Antibody Fv variants against the RNA-binding protein Hfq

Target, Hfq: MAERSQNLQDLFLNSVRKQKISLTIFLINGVKLTGIVTSFDNFCVLLRRDGHSQLVYKHAISTIMPSQPVQMFEGEEA

Starting Fv: VH: QITLKESGPTLVKPTQTLTLTCTVSGFSVTSYGVHWIRQPPGKALEWLGVIYPSNQLAYNAAFMSRLTITKDNSKNQVVLTMNNMDPVDTATYYCAREDGDYFGLDYWGQGTLVTVSS VL: DIQMTQSPSSLSASVGDRVTITCKASQDIYDYLAWYQQKPGKAPKLLIYDASKRATGVPDRFSGSGYGTDFTFTISSLQPEDIATYFCQQVRITRTTFGQGTKLEIK

Folding the sequences together gives this model.
């Protein structure tokens, strides 16, 4: 399970980072954030908005809603 | 030319259920969140709730026991249902679109006045 | 939930005056704040987003500032067509809230 599940989260985050797609991030506590992903690792996403950066811990994220369609480079399957 | 338009009854009797429809054009309810806001005559704006493309919902806590928001993606419509209407619920009801980048309500309908009286 | 307190509740000013309205949040909302203008009988119109950025087509005399909990909306030189009620709104959390409004009249 873990060896085959590596890629959906990373694929999505890399796709939005490369395409510089603005996101709405809904946190589990009801907070909304917006910005562009500039980097991420296994635990965190770095979100940039208006010259400010926020380190967002992945475990606090409920939903990520892109502002426009995201073109996924791998793993696209019907 | 983005538009939103509220439609439904303008007169409701106490205890009845209000149903209002927001019909949108120039954008899709699958891409933008849509809010309902009301304004009693001469009073402040009062947020009621929102539905997002993902069908995530949020309601004003004061109204959530009698408030339901749904949407129909194929008709590009958002529907507000509010049970057990009271004369204090007399207000102009608006729907408005949330911008995805800064969350402000960038387009509003013209509003529809709903009067609740016996 | 986050309360938004707006002041003053009403004010009267002359054409050409500088008008200042304040809005205070009960919690840190960073710059997740919008300002709206509502003319009598009309729907609100978005003027300012992200606390300080003008929406498209909004005249330069309208401006906003602030960060955290304390926010200011300014009309640099009041025009007759600026008669309206002005609202702030926090958009930091999904359960958004409006200030109670400031009714602006011309002397």
């Amino acid at each position: 399970m873990a060896e085959r599940s590596q890629n959906l989260q990373d694929l999505f985050l890399n796709s939005v980072r490369k395409q510089k797609i603005s996101l709405t991030i809904f946190l589990i506590n009801g907070v909304k954030l917006t910005g562009i992903v500039t980097s991420f690792d296994n635990f965190c996403v770095l979100l940039r908005r208006d010259g400010h950066s926020q380190l967002v811990y992945k475990h606090a994220i409920s939903t990520i809603m892109p502002s426009q369609p995201v073109q996924m480079f791998e793993g696209e399957e019907a | 030319q983005i538009t939103l338009k509220e439609s439904g009854p303008t007169l409701v009797k106490p205890t009845q259920t209000l149903t209002l429809t927001c019909t949108v054009s120039g954008f899709s309810v699958t891409s933008y969140g849509v809010h309902w806001i009301r304004q009693p005559p001469g009073k402040a704006l009062e947020w009621l709730g929102v539905i997002y493309p993902s069908n995530q919902l949020a309601y004003n806590a004061a109204f959530m026991s009698r408030l339901t928001i749904t949407k129909d993606n194929s008709k590009n419509q958002v529907v507000l249902t509010m049970n057990n209407m009271d004369p204090v619920d007399t207000a102009t009801y608006y729907c408005a679109r949330e911008d995805g980048d800064y969350f402000g309500l960038d387009y509003w309908g013209q509003g529809t006045l709903v009067t609740v009286s016996s | 939930d986050i309360q938004m307190t707006q002041s003053p509740s009403s004010l009267s000013a002359s054409v050409g005056d500088r008008v200042t309205i304040t809005c205070k949040a009960s919690q840190d909302i960073y710059d997740y704040l919008a300002w709206y203008q509502q003319k009598p009988g009309k729907a609100p119109k978005l003027l300012i987003y992200d606390a300080s950025k003008r929406a498209t087509g909004v005249p330069d005399r309208f401006s906003g500032s602030g960060y955290g909990t304390d926010f200011t909306f300014t009309i640099s030189s009041l025009q007759p067509e600026d008669i309206a009620t002005y609202f702030c709104q926090q958009v930091r959390i999904t359960r958004t809230t409006f200030g109670q409004g400031t009714k602006l009249e011309i002397k």

The site lies mostly on strands of Hfq, including Thr24, Phe26, Gly30 through Thr34, Arg49 and Met65, with Ser22 and Asp50 in loops. CDR-H2 meets Phe26 and Met65, CDR-H3 lies over Thr24 and Lys32 through Thr34, CDR-L3 follows Gly30 through Lys32, and CDR-L1 and CDR-L2 face Arg49 and Asp50.

Binder residues carry the prefix H: (heavy chain) or L: (light chain), and target residues have none. Numbering is sequential along each chain and follows no antibody scheme. All structures and outcomes here are computed, and none has been checked by experiment. Each design is compared with the baseline, the best design so far.

1. H: glutamine 56 to tryptophan. According to the prediction, this substitution makes the binder worse at holding the target. H:Gln56, in CDR-H2, only grazes Phe26 and Thr63. The tryptophan variant cannot be placed reliably on the target, so there are no new contacts to explain the result. The starting Fv remains the baseline.

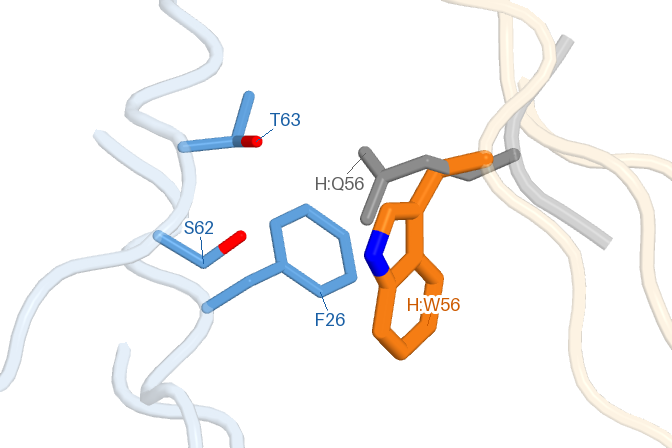
H: glutamine 56 to tryptophan, with the old side chain in gray, the new one in orange, and target Phe26, Ser62 and Thr63 in blue. Throughout, dashed lines are the polar contacts of just the one model drawn; the text follows the consensus of the predictions, so the two can differ.

2. With L: arginine 92 to leucine, the binder is predicted to bind the target more tightly. Both residues at this CDR-L3 position rest against Val31 and share a backbone-to-backbone hydrogen bond with Lys32. The contacts alone do not separate them, but a nonpolar leucine plausibly suits valine better than a long, charged arginine does. L:Leu92 enters the baseline.

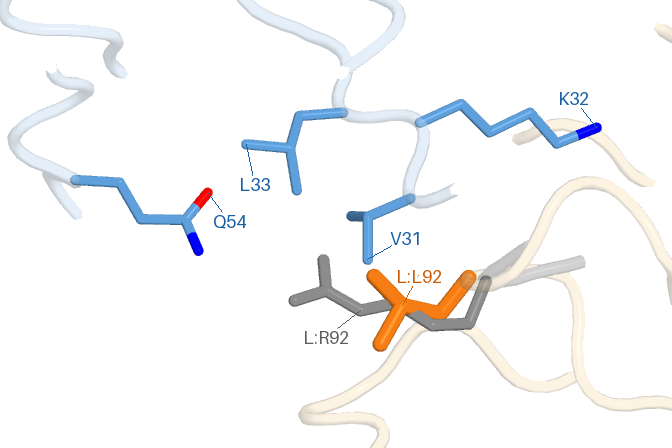
L: arginine 92 to leucine, with target Val31, Lys32, Leu33 and Gln54.

3. The short version for H: phenylalanine 103 to lysine: worse predicted binding. The CDR-H3 ring lies across Thr24, Lys32, Leu33 and Thr34. Lysine hydrogen-bonds to Thr24 but keeps only the packing against Thr34. One polar bond apparently cannot replace a broad nonpolar surface, and H:Phe103 stays.

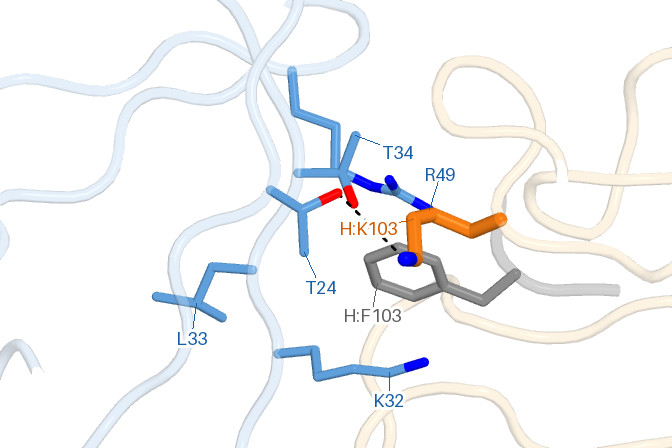
H: phenylalanine 103 to lysine, with target Thr24, Lys32, Leu33 and Thr34.

4. The L: aspartate 50 to arginine variant is expected to be less able to bind the target. In CDR-L2, L:Asp50 forms a salt bridge with Arg49 while sitting near the like charge of target Asp50. Arginine reverses this, pairing with target Asp50 and pressing against the positive Arg49. The result suggests that complementing Arg49 matters more from this position. The baseline is unchanged.

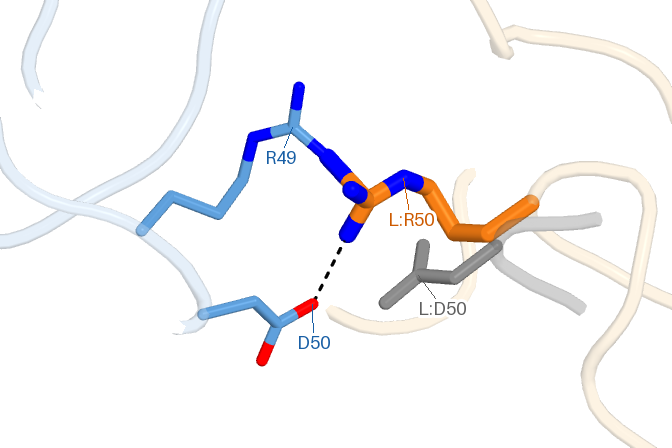
L: aspartate 50 to arginine, with target Arg49 and Asp50.

5. L: aspartate 31 to glutamine. By the prediction, the binder becomes worse at holding the target. L:Asp31, in CDR-L1, also pairs with Arg49 close to target Asp50. Neutral glutamine removes the like-charge pairing but gives up the salt bridge and hardly reaches Arg49. A new backbone hydrogen bond between H:Asp101 and Arg49 does not seem to compensate, so the aspartate is kept.

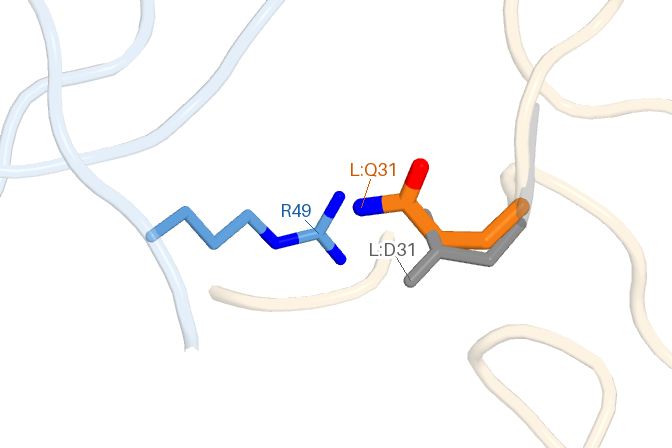
L: aspartate 31 to glutamine, with target Arg49.

6. With L: isoleucine 93 to glycine, the modelled binder appears to bind the target more tightly. Isoleucine in CDR-L3 leans on Val31, whereas glycine only skims Gly30, Val31 and Lys32. Elsewhere, H:Gln56 now settles against Thr63. The local contacts do not explain the gain, though glycine's backbone freedom may let the Fv seat itself better. L:Gly93 is carried forward.

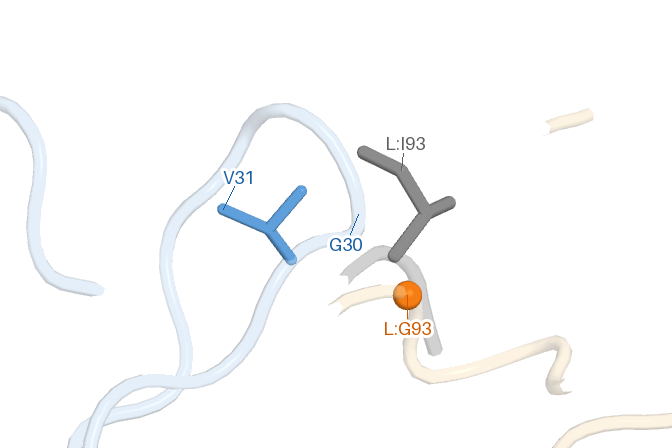
L: isoleucine 93 to glycine, with target Gly30 and Val31.

7. In short, for L: leucine 92 to tryptophan, the prediction is far worse binding. Tryptophan keeps the Val31 contact and the backbone bond with Lys32, and also reaches Leu33. L:Thr94 gains contact with Phe26, while H:Gly100 loses a backbone hydrogen bond to Thr34. The bulky ring may shift the Fv on the target, although these changes do not fully account for so large a drop. L:Leu92 stays.

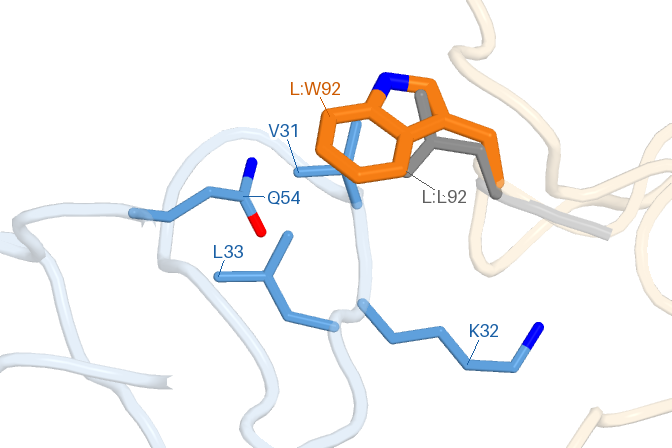
L: leucine 92 to tryptophan, with target Val31, Lys32, Leu33 and Gln54.

8. The H: glycine 100 to histidine substitution is predicted to leave this binder better able to bind the target. Glycine in CDR-H3 offers only its backbone hydrogen bond to Thr34. Histidine retains that bond and lays its side chain against Ser67 in a target loop, which probably supplies the gain. H:His100 joins the baseline.

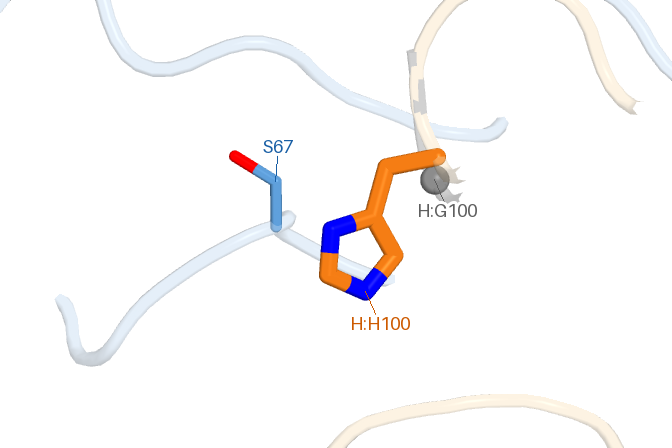
H: glycine 100 to histidine, with target Ser67.

9. H: aspartate 101 to serine. According to the prediction, the binder is no better or worse at holding the target. The CDR-H3 aspartate hydrogen-bonds to Ser22, while serine loses that bond and merely brushes Thr34 and Arg49. The Ser22 bond therefore seems to add little on balance. The baseline keeps H:Asp101.

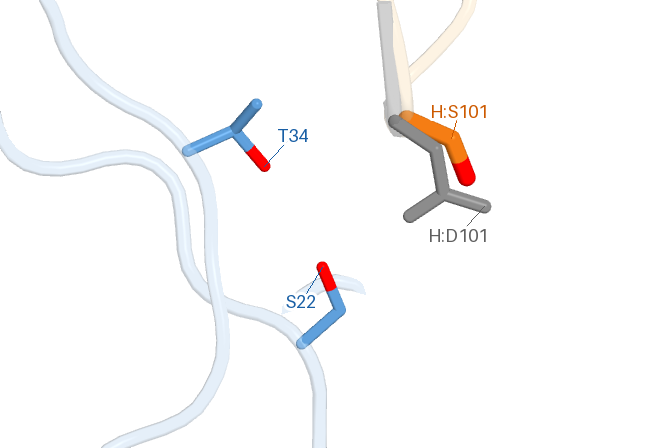
H: aspartate 101 to serine, with target Ser22 and Thr34.

10. With L: aspartate 50 to glutamate, the binder is computed to bind about as tightly as before. Glutamate keeps the Arg49 salt bridge, adds packing against that residue and remains near target Asp50, while L:Asp31 is no longer close to that like charge. Negative charge appears to count for more here than side-chain length. The substitution is not adopted.

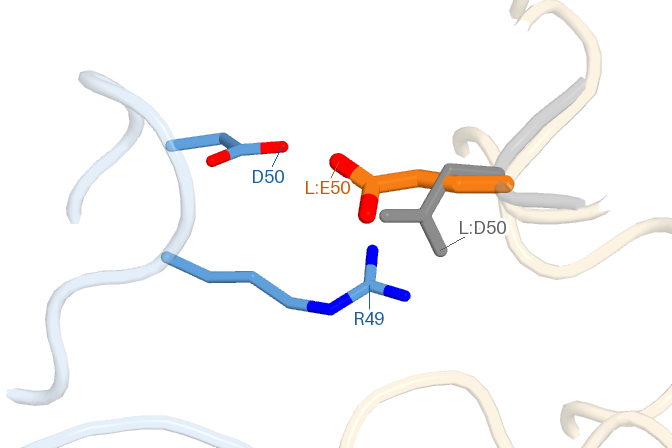
L: aspartate 50 to glutamate, with target Arg49 and Asp50.

11. The short version for L: aspartate 31 to glutamine, now alongside L:Gly93 and H:His100: worse predicted binding. As in design 5, the Arg49 salt bridge fades to a marginal contact, and H:Asp101 picks up a backbone hydrogen bond to Arg49. The same result in both backgrounds supports a role for the charge, and L:Asp31 stays.

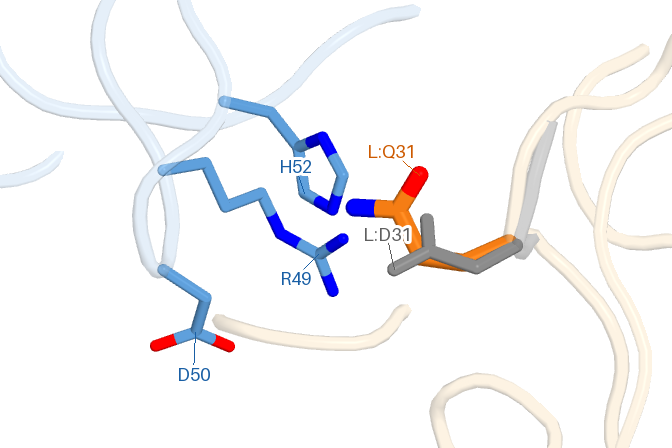
L: aspartate 31 to glutamine, with target Arg49, Asp50 and His52.

12. The L: threonine 94 to leucine variant is expected to be about as able to bind the target as the baseline. In CDR-L3, threonine hydrogen-bonds to the Gly30 backbone through both its own backbone and its hydroxyl. Leucine keeps the first bond and trades the second for packing against Phe26, Gly30 and Lys32. The exchange seems roughly even, and L:Thr94 is retained.

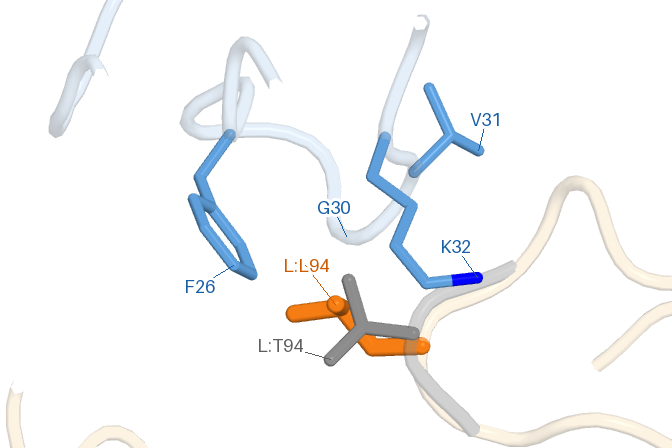
L: threonine 94 to leucine, with target Phe26, Gly30, Val31 and Lys32.

13. L: tyrosine 32 to histidine. In the prediction, this makes the binder worse at holding the target. The CDR-L1 tyrosine sits against Leu33 and Arg49 and hydrogen-bonds to the Thr34 backbone. Histidine keeps only a faint contact with Arg49, presumably because it is too short to span the same space. The baseline stands.

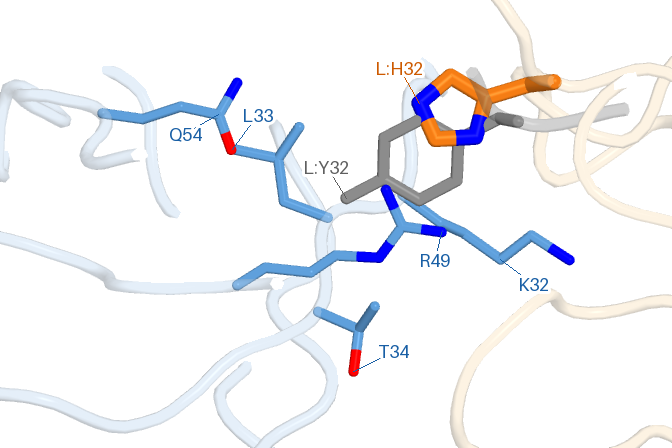
L: tyrosine 32 to histidine, with target Leu33, Thr34 and Arg49.

14. With H: tyrosine 102 to phenylalanine, the modelled binder appears to bind about as tightly. This CDR-H3 tyrosine scarcely meets Arg49, and phenylalanine makes similarly light contact with Thr34 and Arg49. The hydroxyl seems to do little at the interface. H:Tyr102 remains.

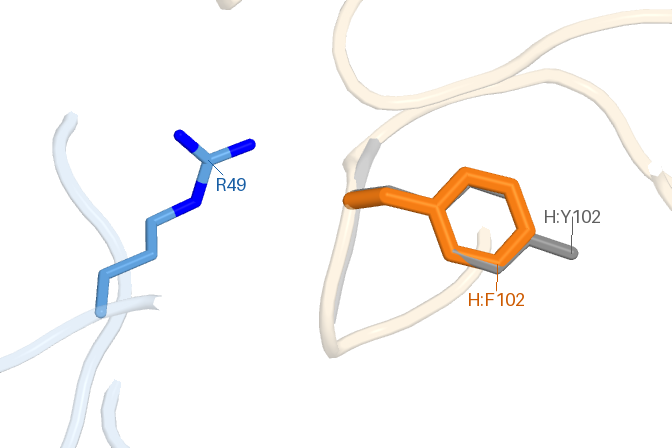
H: tyrosine 102 to phenylalanine, with target Arg49.

15. In short, for H: glutamine 56 to lysine, little or no change in binding is predicted. In the current baseline, glutamine lies against Phe26 and Thr63, and lysine keeps only the Phe26 contact. Together with design 1, this suggests the position accepts a flexible polar side chain more readily than a bulky ring. H:Gln56 is kept.

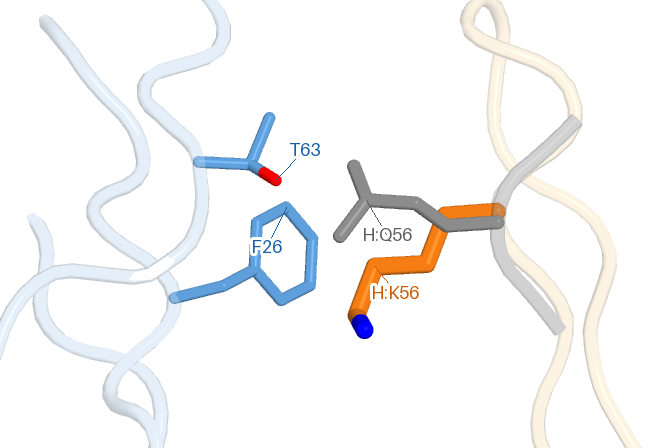
H: glutamine 56 to lysine, with target Phe26 and Thr63.

16. The L: leucine 92 to glutamate substitution is predicted to leave this binder less able to bind the target. Glutamate preserves the Val31 contact and the Lys32 backbone bond, and also touches Leu33. The likely cost is placing a charge beside two nonpolar side chains, which would also fit arginine's poorer showing here. L:Leu92 stays.

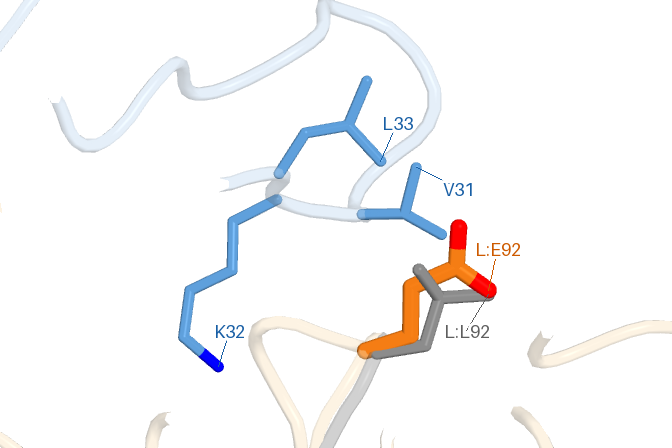
L: leucine 92 to glutamate, with target Val31, Lys32 and Leu33.

The best design overall is design 8, which combines L: arginine 92 to leucine, L: isoleucine 93 to glycine and H: glycine 100 to histidine. It is predicted to bind far better than the starting Fv, and its interface is modelled with confidence.

Final Fv: VH: QITLKESGPTLVKPTQTLTLTCTVSGFSVTSYGVHWIRQPPGKALEWLGVIYPSNQLAYNAAFMSRLTITKDNSKNQVVLTMNNMDPVDTATYYCAREDHDYFGLDYWGQGTLVTVSS VL: DIQMTQSPSSLSASVGDRVTITCKASQDIYDYLAWYQQKPGKAPKLLIYDASKRATGVPDRFSGSGYGTDFTFTISSLQPEDIATYFCQQVLGTRTTFGQGTKLEIK

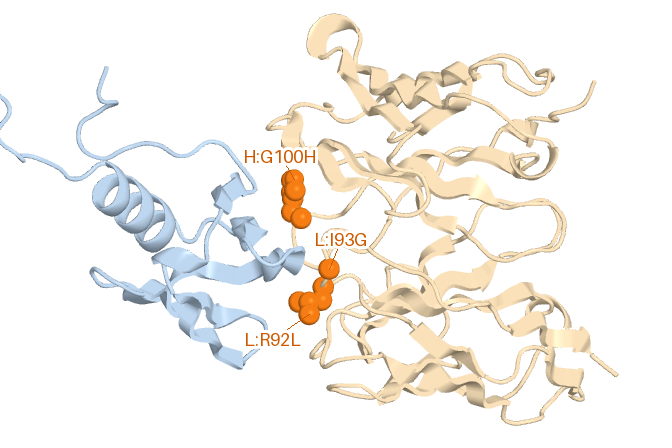
The whole final complex, with the target in pale blue, the binder in pale orange and the side chains that differ from the start as orange spheres.

Against this face of Hfq, the predictions favor aromatic cover over Leu33 and Thr34, supplied by H:Phe103 and L:Tyr32, and negative charge around Arg49, supplied by L:Asp31 and either aspartate or glutamate at L:50. The acids are preferred despite the nearby target Asp50. H:Tyr52 against Phe26 and the salt bridges from H:Glu98 to Lys32 and from L:Lys53 to target Asp50 are present in both the starting and final models, but no substitution tests them.

Along Gly30 through Lys32, the predictions favor a backbone-bonded CDR-L3 with a medium-sized nonpolar residue at L:92 and glycine over isoleucine at L:93. At H:100 they favor histidine, which reaches Ser67, over glycine. Lysine at H:56, serine at H:101, phenylalanine at H:102 and leucine at L:94 are each tolerated without benefit. They argue against charge at L:92, tryptophan at H:56 and especially at L:92, neutralizing or reversing the acids facing Arg49, and replacing H:Phe103 or L:Tyr32 with side chains that cover less of the target.